The starting design is a nanobody (VHH) that sits with all three of its binding loops, the CDRs, against a Tox-PL-2 domain-containing protein from Cyanophyceae. Every structure and binding effect described here is computed, not measured.

Target sequence: MERQEEIWQAVGRITINYPLLECDKCALTVMRWLKKRGIEAKILRLRTKRRSENFVTSDRYGLDESITENGTHYGVEVMGKVFDNLSAEGLSREDWIKDFDCLSGAFVVEELTSL

Starting nanobody: QVQLVESGGGLVQPGGSLRLSCAASGFTFDSNDHLKMGWFRQAPGQGLEAVAAIKISTGATYYADSVKGRFTISRDNSKNTLYLQMNSLRAEDTAVYYCAAVLGGILLSPNNADYWGQGTLVTVSS

Numbering runs sequentially along each chain, without an antibody scheme. In CDR1, D33 and K36 form salt bridges with target K98 and D101 respectively, and H34 hydrogen-bonds to D101. In CDR2, K55 pairs with target D59 and D101, while A60 and Y62 rest against target L63. In CDR3, I106 lies against target F55, T57, D101 and C102.

## Trial 1: CDR1 and CDR3

What does D33Y+H34N+L108Y do to the starting nanobody?

Result: A large predicted loss. Binder D33 and H34 normally hold target K98 and D101, while L108 touches target D64. The variant cannot be placed reliably on the target. Disturbing the polar CDR1 contacts is a plausible cause, but no single swap can be blamed. The start remains the working design.

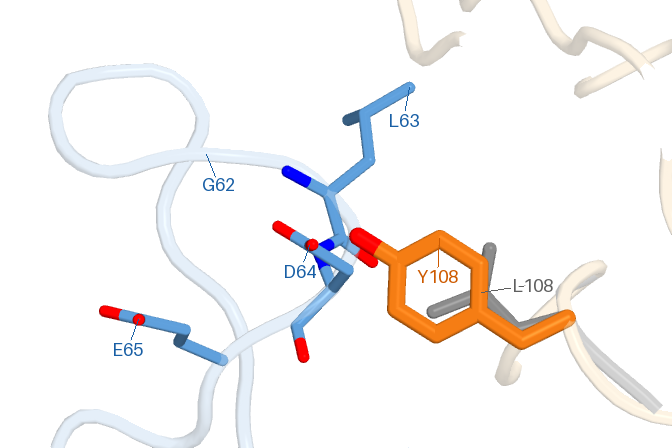
L108Y is laid onto the earlier pose near target L63 and D64, with the old side chain gray, the new one orange and target residues blue. Only one of the repeated predictions is pictured each time, with dashes for its possible hydrogen bonds; the description keeps to bonds found in a majority of the models.

## Trial 2: Position 60

How does A60I, in CDR2, fare?

Result: The swap is predicted to strengthen binding. Alanine touches only target L63, whereas isoleucine also reaches target D59. The larger hydrophobic side chain probably covers surface that a methyl group leaves open. A60I joins the working design.

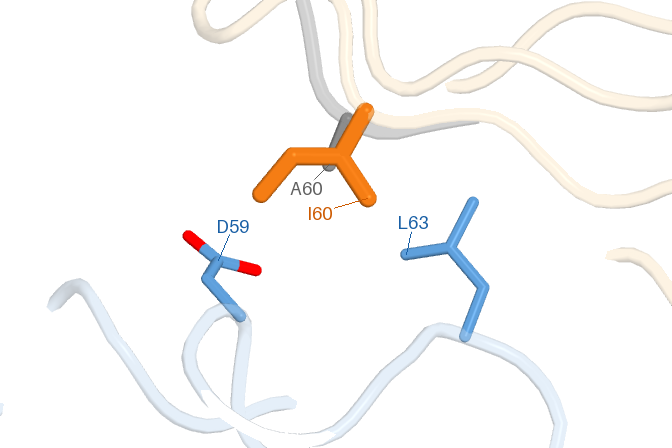
A60I is shown beside target D59 and L63.

## Trial 3: Position 55

What happens when K55R exchanges one positive CDR2 residue for another?

Result: Predicted binding weakens sharply, and the swap is dropped. Lysine forms salt bridges with target D59 and D101, but the arginine variant has no dependable bound model. Since the charge is unchanged, arginine's longer, broader side chain may fit poorly in these particular surroundings.

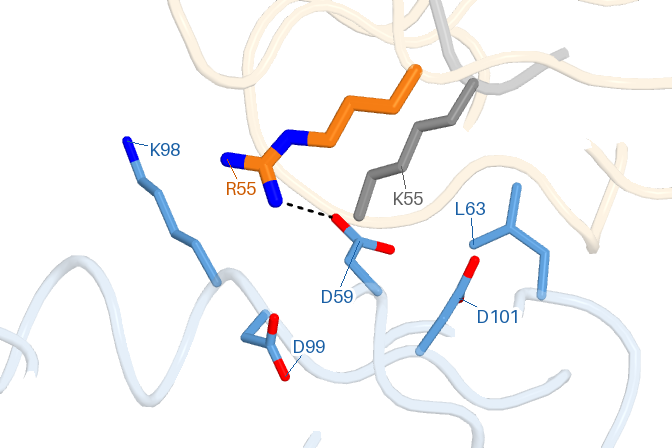
K55R appears with target D59, K98 and D101.

## Trial 4: Position 105

What is the effect of G105V in the binder's CDR3?

Result: It brings a large predicted loss, so glycine stays. Binder G105 only grazes target D101, C102, L103 and the target's own G105. With valine, no convincing complex emerges. The loop may lack room for a side chain here, or need a backbone shape that glycine adopts most easily.

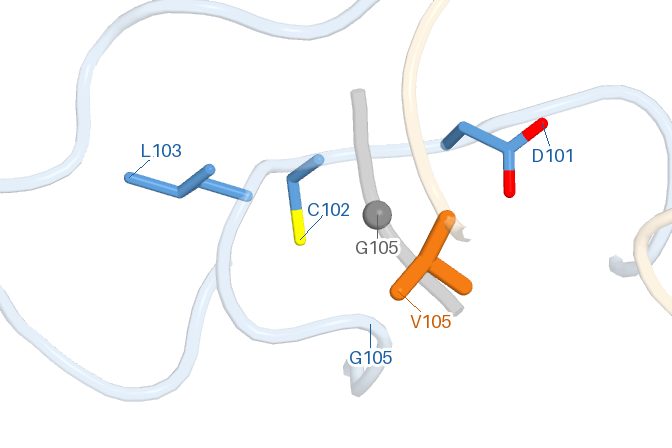
Binder G105V is drawn with target D101, C102, L103 and G105.

## Trial 5: Position 108

What comes of putting a positive charge into CDR3 with L108R?

Result: A predicted loss. Leucine rests against target D64, while arginine contacts target F55 instead and forms no salt bridge with D64. A nearby opposite charge does not guarantee a pairing. The working design keeps leucine.

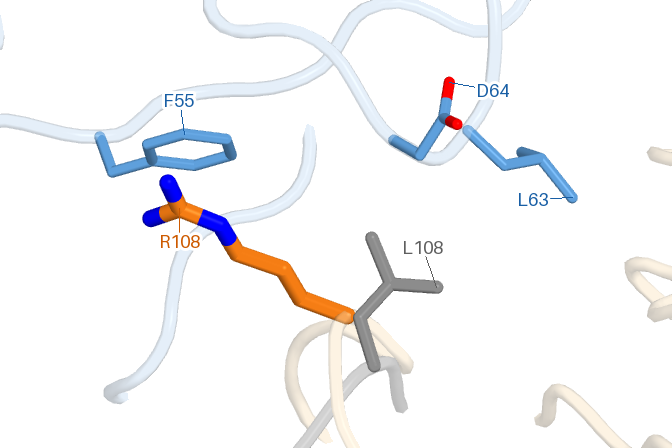
L108R is shown near target F55, L63 and D64.

## Trial 6: Position 106

How does CDR3 respond to the aromatic swap I106F?

Result: The swap is predicted to weaken binding greatly and is discarded. In the working design, I106 nestles against target F55, D101 and C102. With phenylalanine the binder's placement becomes uncertain, suggesting that a wide, rigid ring does not suit this space.

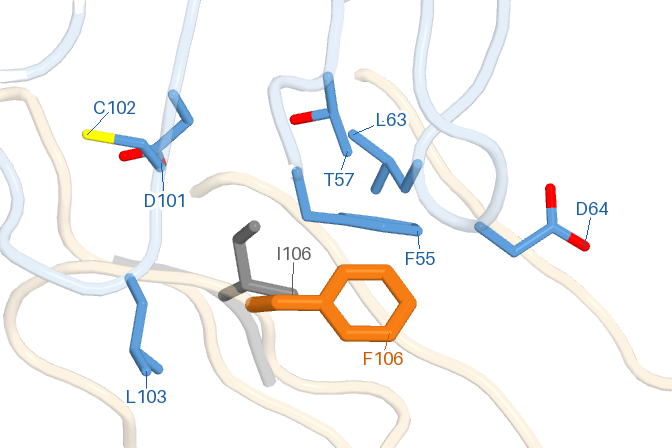
I106F appears among target F55, T57, D101 and C102.

## Trial 7: Tyrosine at 105

What does the binder swap G105Y do?

Result: The predicted loss is large, and glycine remains. Its light touch on target D101, C102, L103 and G105 gives way to a model too uncertain to interpret. Tyrosine and valine differ widely in shape yet fare alike, which points to a need for glycine itself.

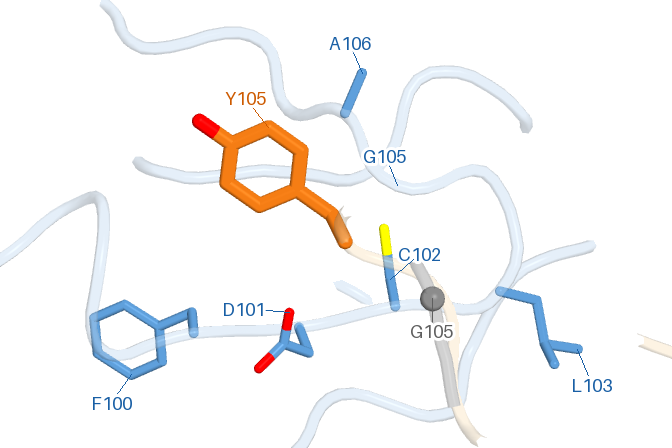
Binder G105Y is laid onto the earlier pose beside target D101, C102, L103 and G105.

## Trial 8: Position 104

What about G104R, at the neighboring CDR3 glycine?

Result: A predicted gain. In the working design, G104 only brushes target L103 and G105. Arginine lies against target G105 and hydrogen-bonds to its backbone, which probably steadies the loop. Elsewhere, binder K36 gains contact with target L63, and I106 trades target F55 for L103. G104R is carried forward alongside A60I.

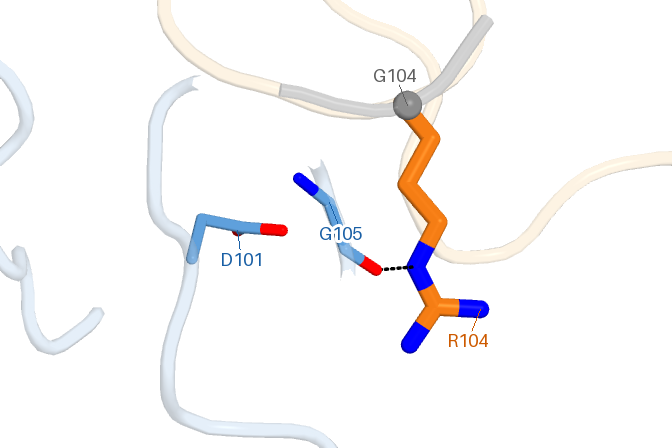
G104R is shown with target D101 and G105.

## Trial 9: CDR2 and CDR3

How does K55R+S109I+P110F compare with the working design?

Result: The combination is predicted to strengthen binding, and all three swaps are kept. Binder S109 and P110 have no lasting target contact, whereas I109 meets target F55 and D64, and F110 meets target F55 and L103. Binder R55 retains the salt bridge to target D59, loses the one to D101, and hydrogen-bonds to the backbone of K98.

Other contacts shift too. Binder T58 gains a hydrogen bond to target D59, H34 settles against target D101, I106 returns from target L103 to F55, and L108 loses touch with F55. Covering the target's hydrophobic F55 and L103 plausibly helps, though no swap can be credited separately. K55R alone is a large predicted loss in trial 3, so its effect appears to depend on the rest of the binder.

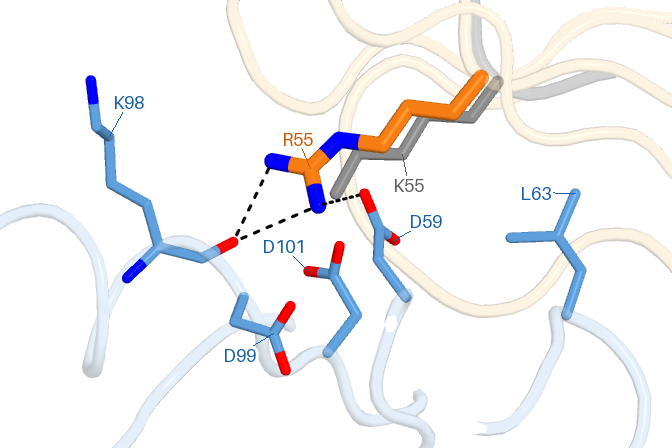
K55R is drawn near target D59, K98 and D101.

## Trial 10: Positions 53, 106 and 109

What follows from A53V+I106E+I109L?

Result: Predicted binding falls steeply, and none of the swaps is kept. Binder A53 in CDR2 skims target L63, I106 contacts target F55, T57 and C102, and I109 contacts target F55 and D64. The variant finds no trustworthy placement. Glutamate in a largely nonpolar spot near target D101 is a reasonable suspect, but its effect is not isolated.

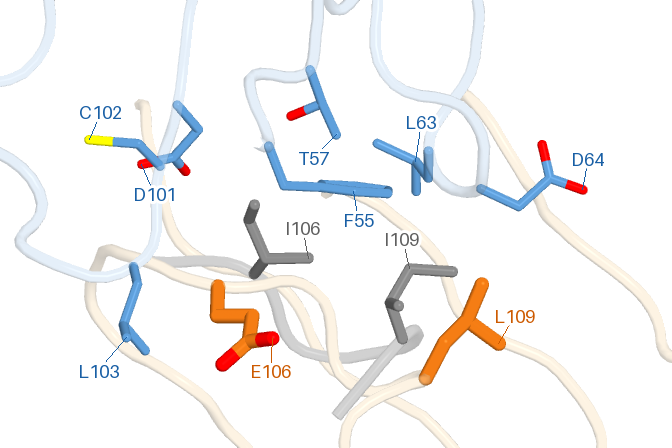
I106E and I109L are shown with target F55, T57, D64 and C102.

## Trial 11: Positions 34, 62 and 109

How does H34L+Y62L+I109Y, with one swap in each CDR, turn out?

Result: A large predicted loss leaves the working design as it is. Binder H34 hydrogen-bonds to target D101, Y62 covers target L63 and D64, and I109 lies against target F55 and D64. Leucine's side chain cannot make histidine's hydrogen bond, and the other swaps reshape close contacts. Without a reliable model of the complex, any of them could be responsible.

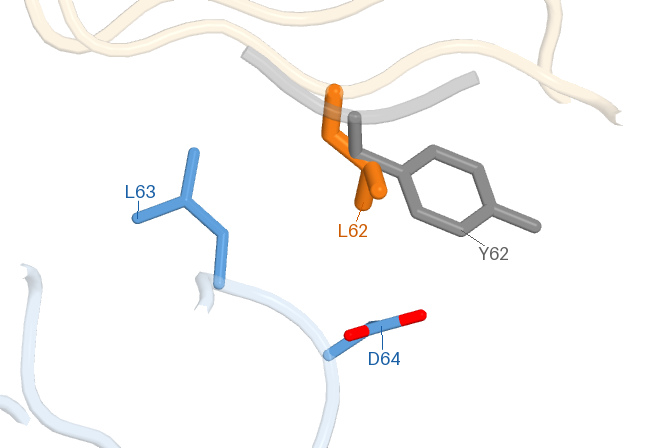
Y62L appears beside target L63 and D64.

## Trial 12: Glycine at 104

What happens when R104G restores the starting residue?

Result: The reversal is predicted to weaken binding greatly. By now binder R104 forms a salt bridge with target D101 as well as its hydrogen bond to the backbone of target G105. Glycine makes neither and only grazes target L103. Binder R55 picks up a salt bridge with D101, but T58 loses its hydrogen bond to target D59 and Y62 leaves target L63. Arginine seems to help seat the wider interface, and it stays.

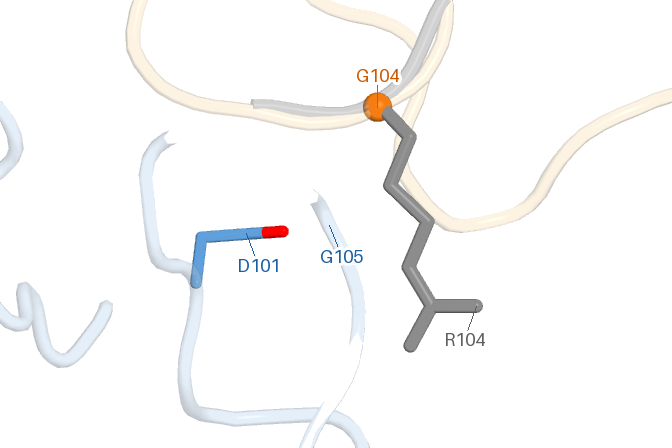
R104G is drawn with target D101 and G105.

## Trial 13: Leucine at 106

What does I106L, a swap between isomers, change?

Result: It gives a predicted loss, so isoleucine is retained. Leucine keeps the contacts with target F55, T57 and C102 and adds D101, while binder I109 gains target T57. These local contacts do not explain the loss. Farther away, binder D33 no longer presses against target K98, nor Y62 against target L63, so the different branching may shift how the binder sits.

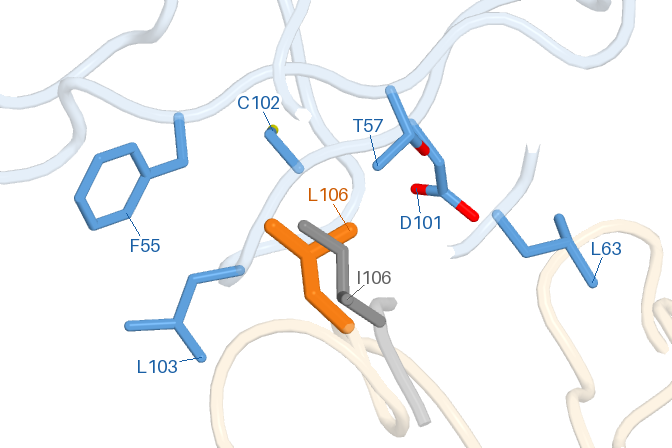
I106L is shown among target F55, T57, D101 and C102.

## Trial 14: Alanine at 105

What is the effect of adding a methyl group to the binder with G105A?

Result: Binding is predicted to weaken severely, and the swap is set aside. Glycine lies lightly along target D101, C102 and L103, while the alanine variant has no well-defined bound position. Alanine, valine and tyrosine all behave this way, consistent with very tight clearance or a backbone shape that requires glycine.

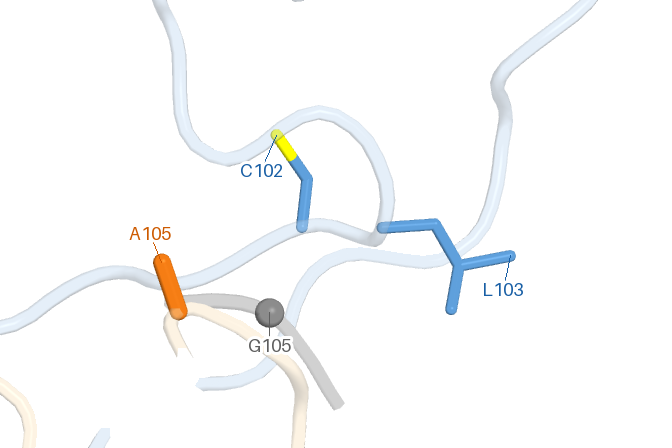
Binder G105A appears next to target C102 and L103.

## Trial 15: Position 33

How does D33Y, in CDR1, fare on its own?

Result: A predicted loss, and aspartate stays. Tyrosine still touches target K98 but cannot form the salt bridge. Binder H34 also loses its hydrogen bond and contact with target D101, and K36 no longer presses against that residue. The charge pair probably helps align the rest of CDR1.

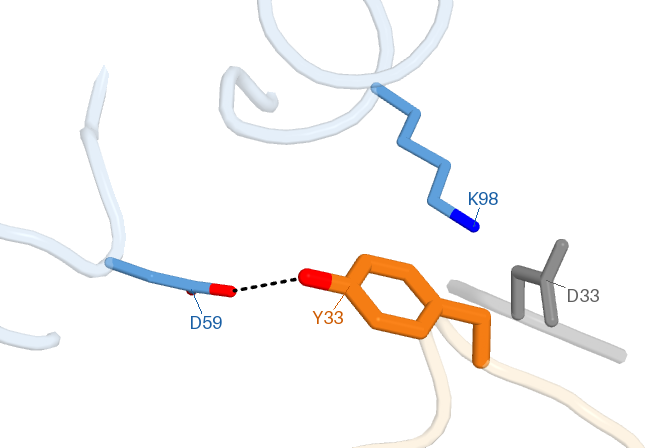
D33Y is shown with target D59 and K98.

## The resulting design

The best design is that of trial 9, which carries K55R+A60I+G104R+S109I+P110F. It shows a large predicted gain over the start, and its interface is modelled with confidence.

Final nanobody: QVQLVESGGGLVQPGGSLRLSCAASGFTFDSNDHLKMGWFRQAPGQGLEAVAAIRISTGITYYADSVKGRFTISRDNSKNTLYLQMNSLRAEDTAVYYCAAVLRGILLIFNNADYWGQGTLVTVSS

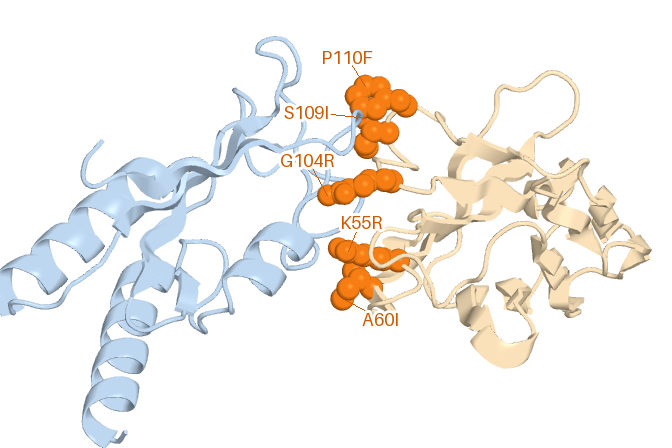
The whole final complex shows the target in pale blue and the binder in pale orange, with side chains that differ from the start as orange spheres.

## What does this target want from a binder?

The predictions favor well-placed polar partners for the target's charges. Target K98 takes binder D33, target D101 takes H34, K36 and R104, and target D59 takes R55 and T58. Arginine at 104 has especially clear support, since adding it and removing it point the same way.

They also favor hydrophobic cover: binder I60, Y62 and L108 around target L63, and I106, I109 and F110 around target F55, with F110 reaching L103. Isoleucine suits position 106 better than leucine or phenylalanine, while R55, I109 and F110 are supported only as a group.

On the binder, the predictions argue against replacing G105, putting arginine at 108, giving up the negative charge at 33, or assuming that a conservative swap such as K55R is harmless in every setting.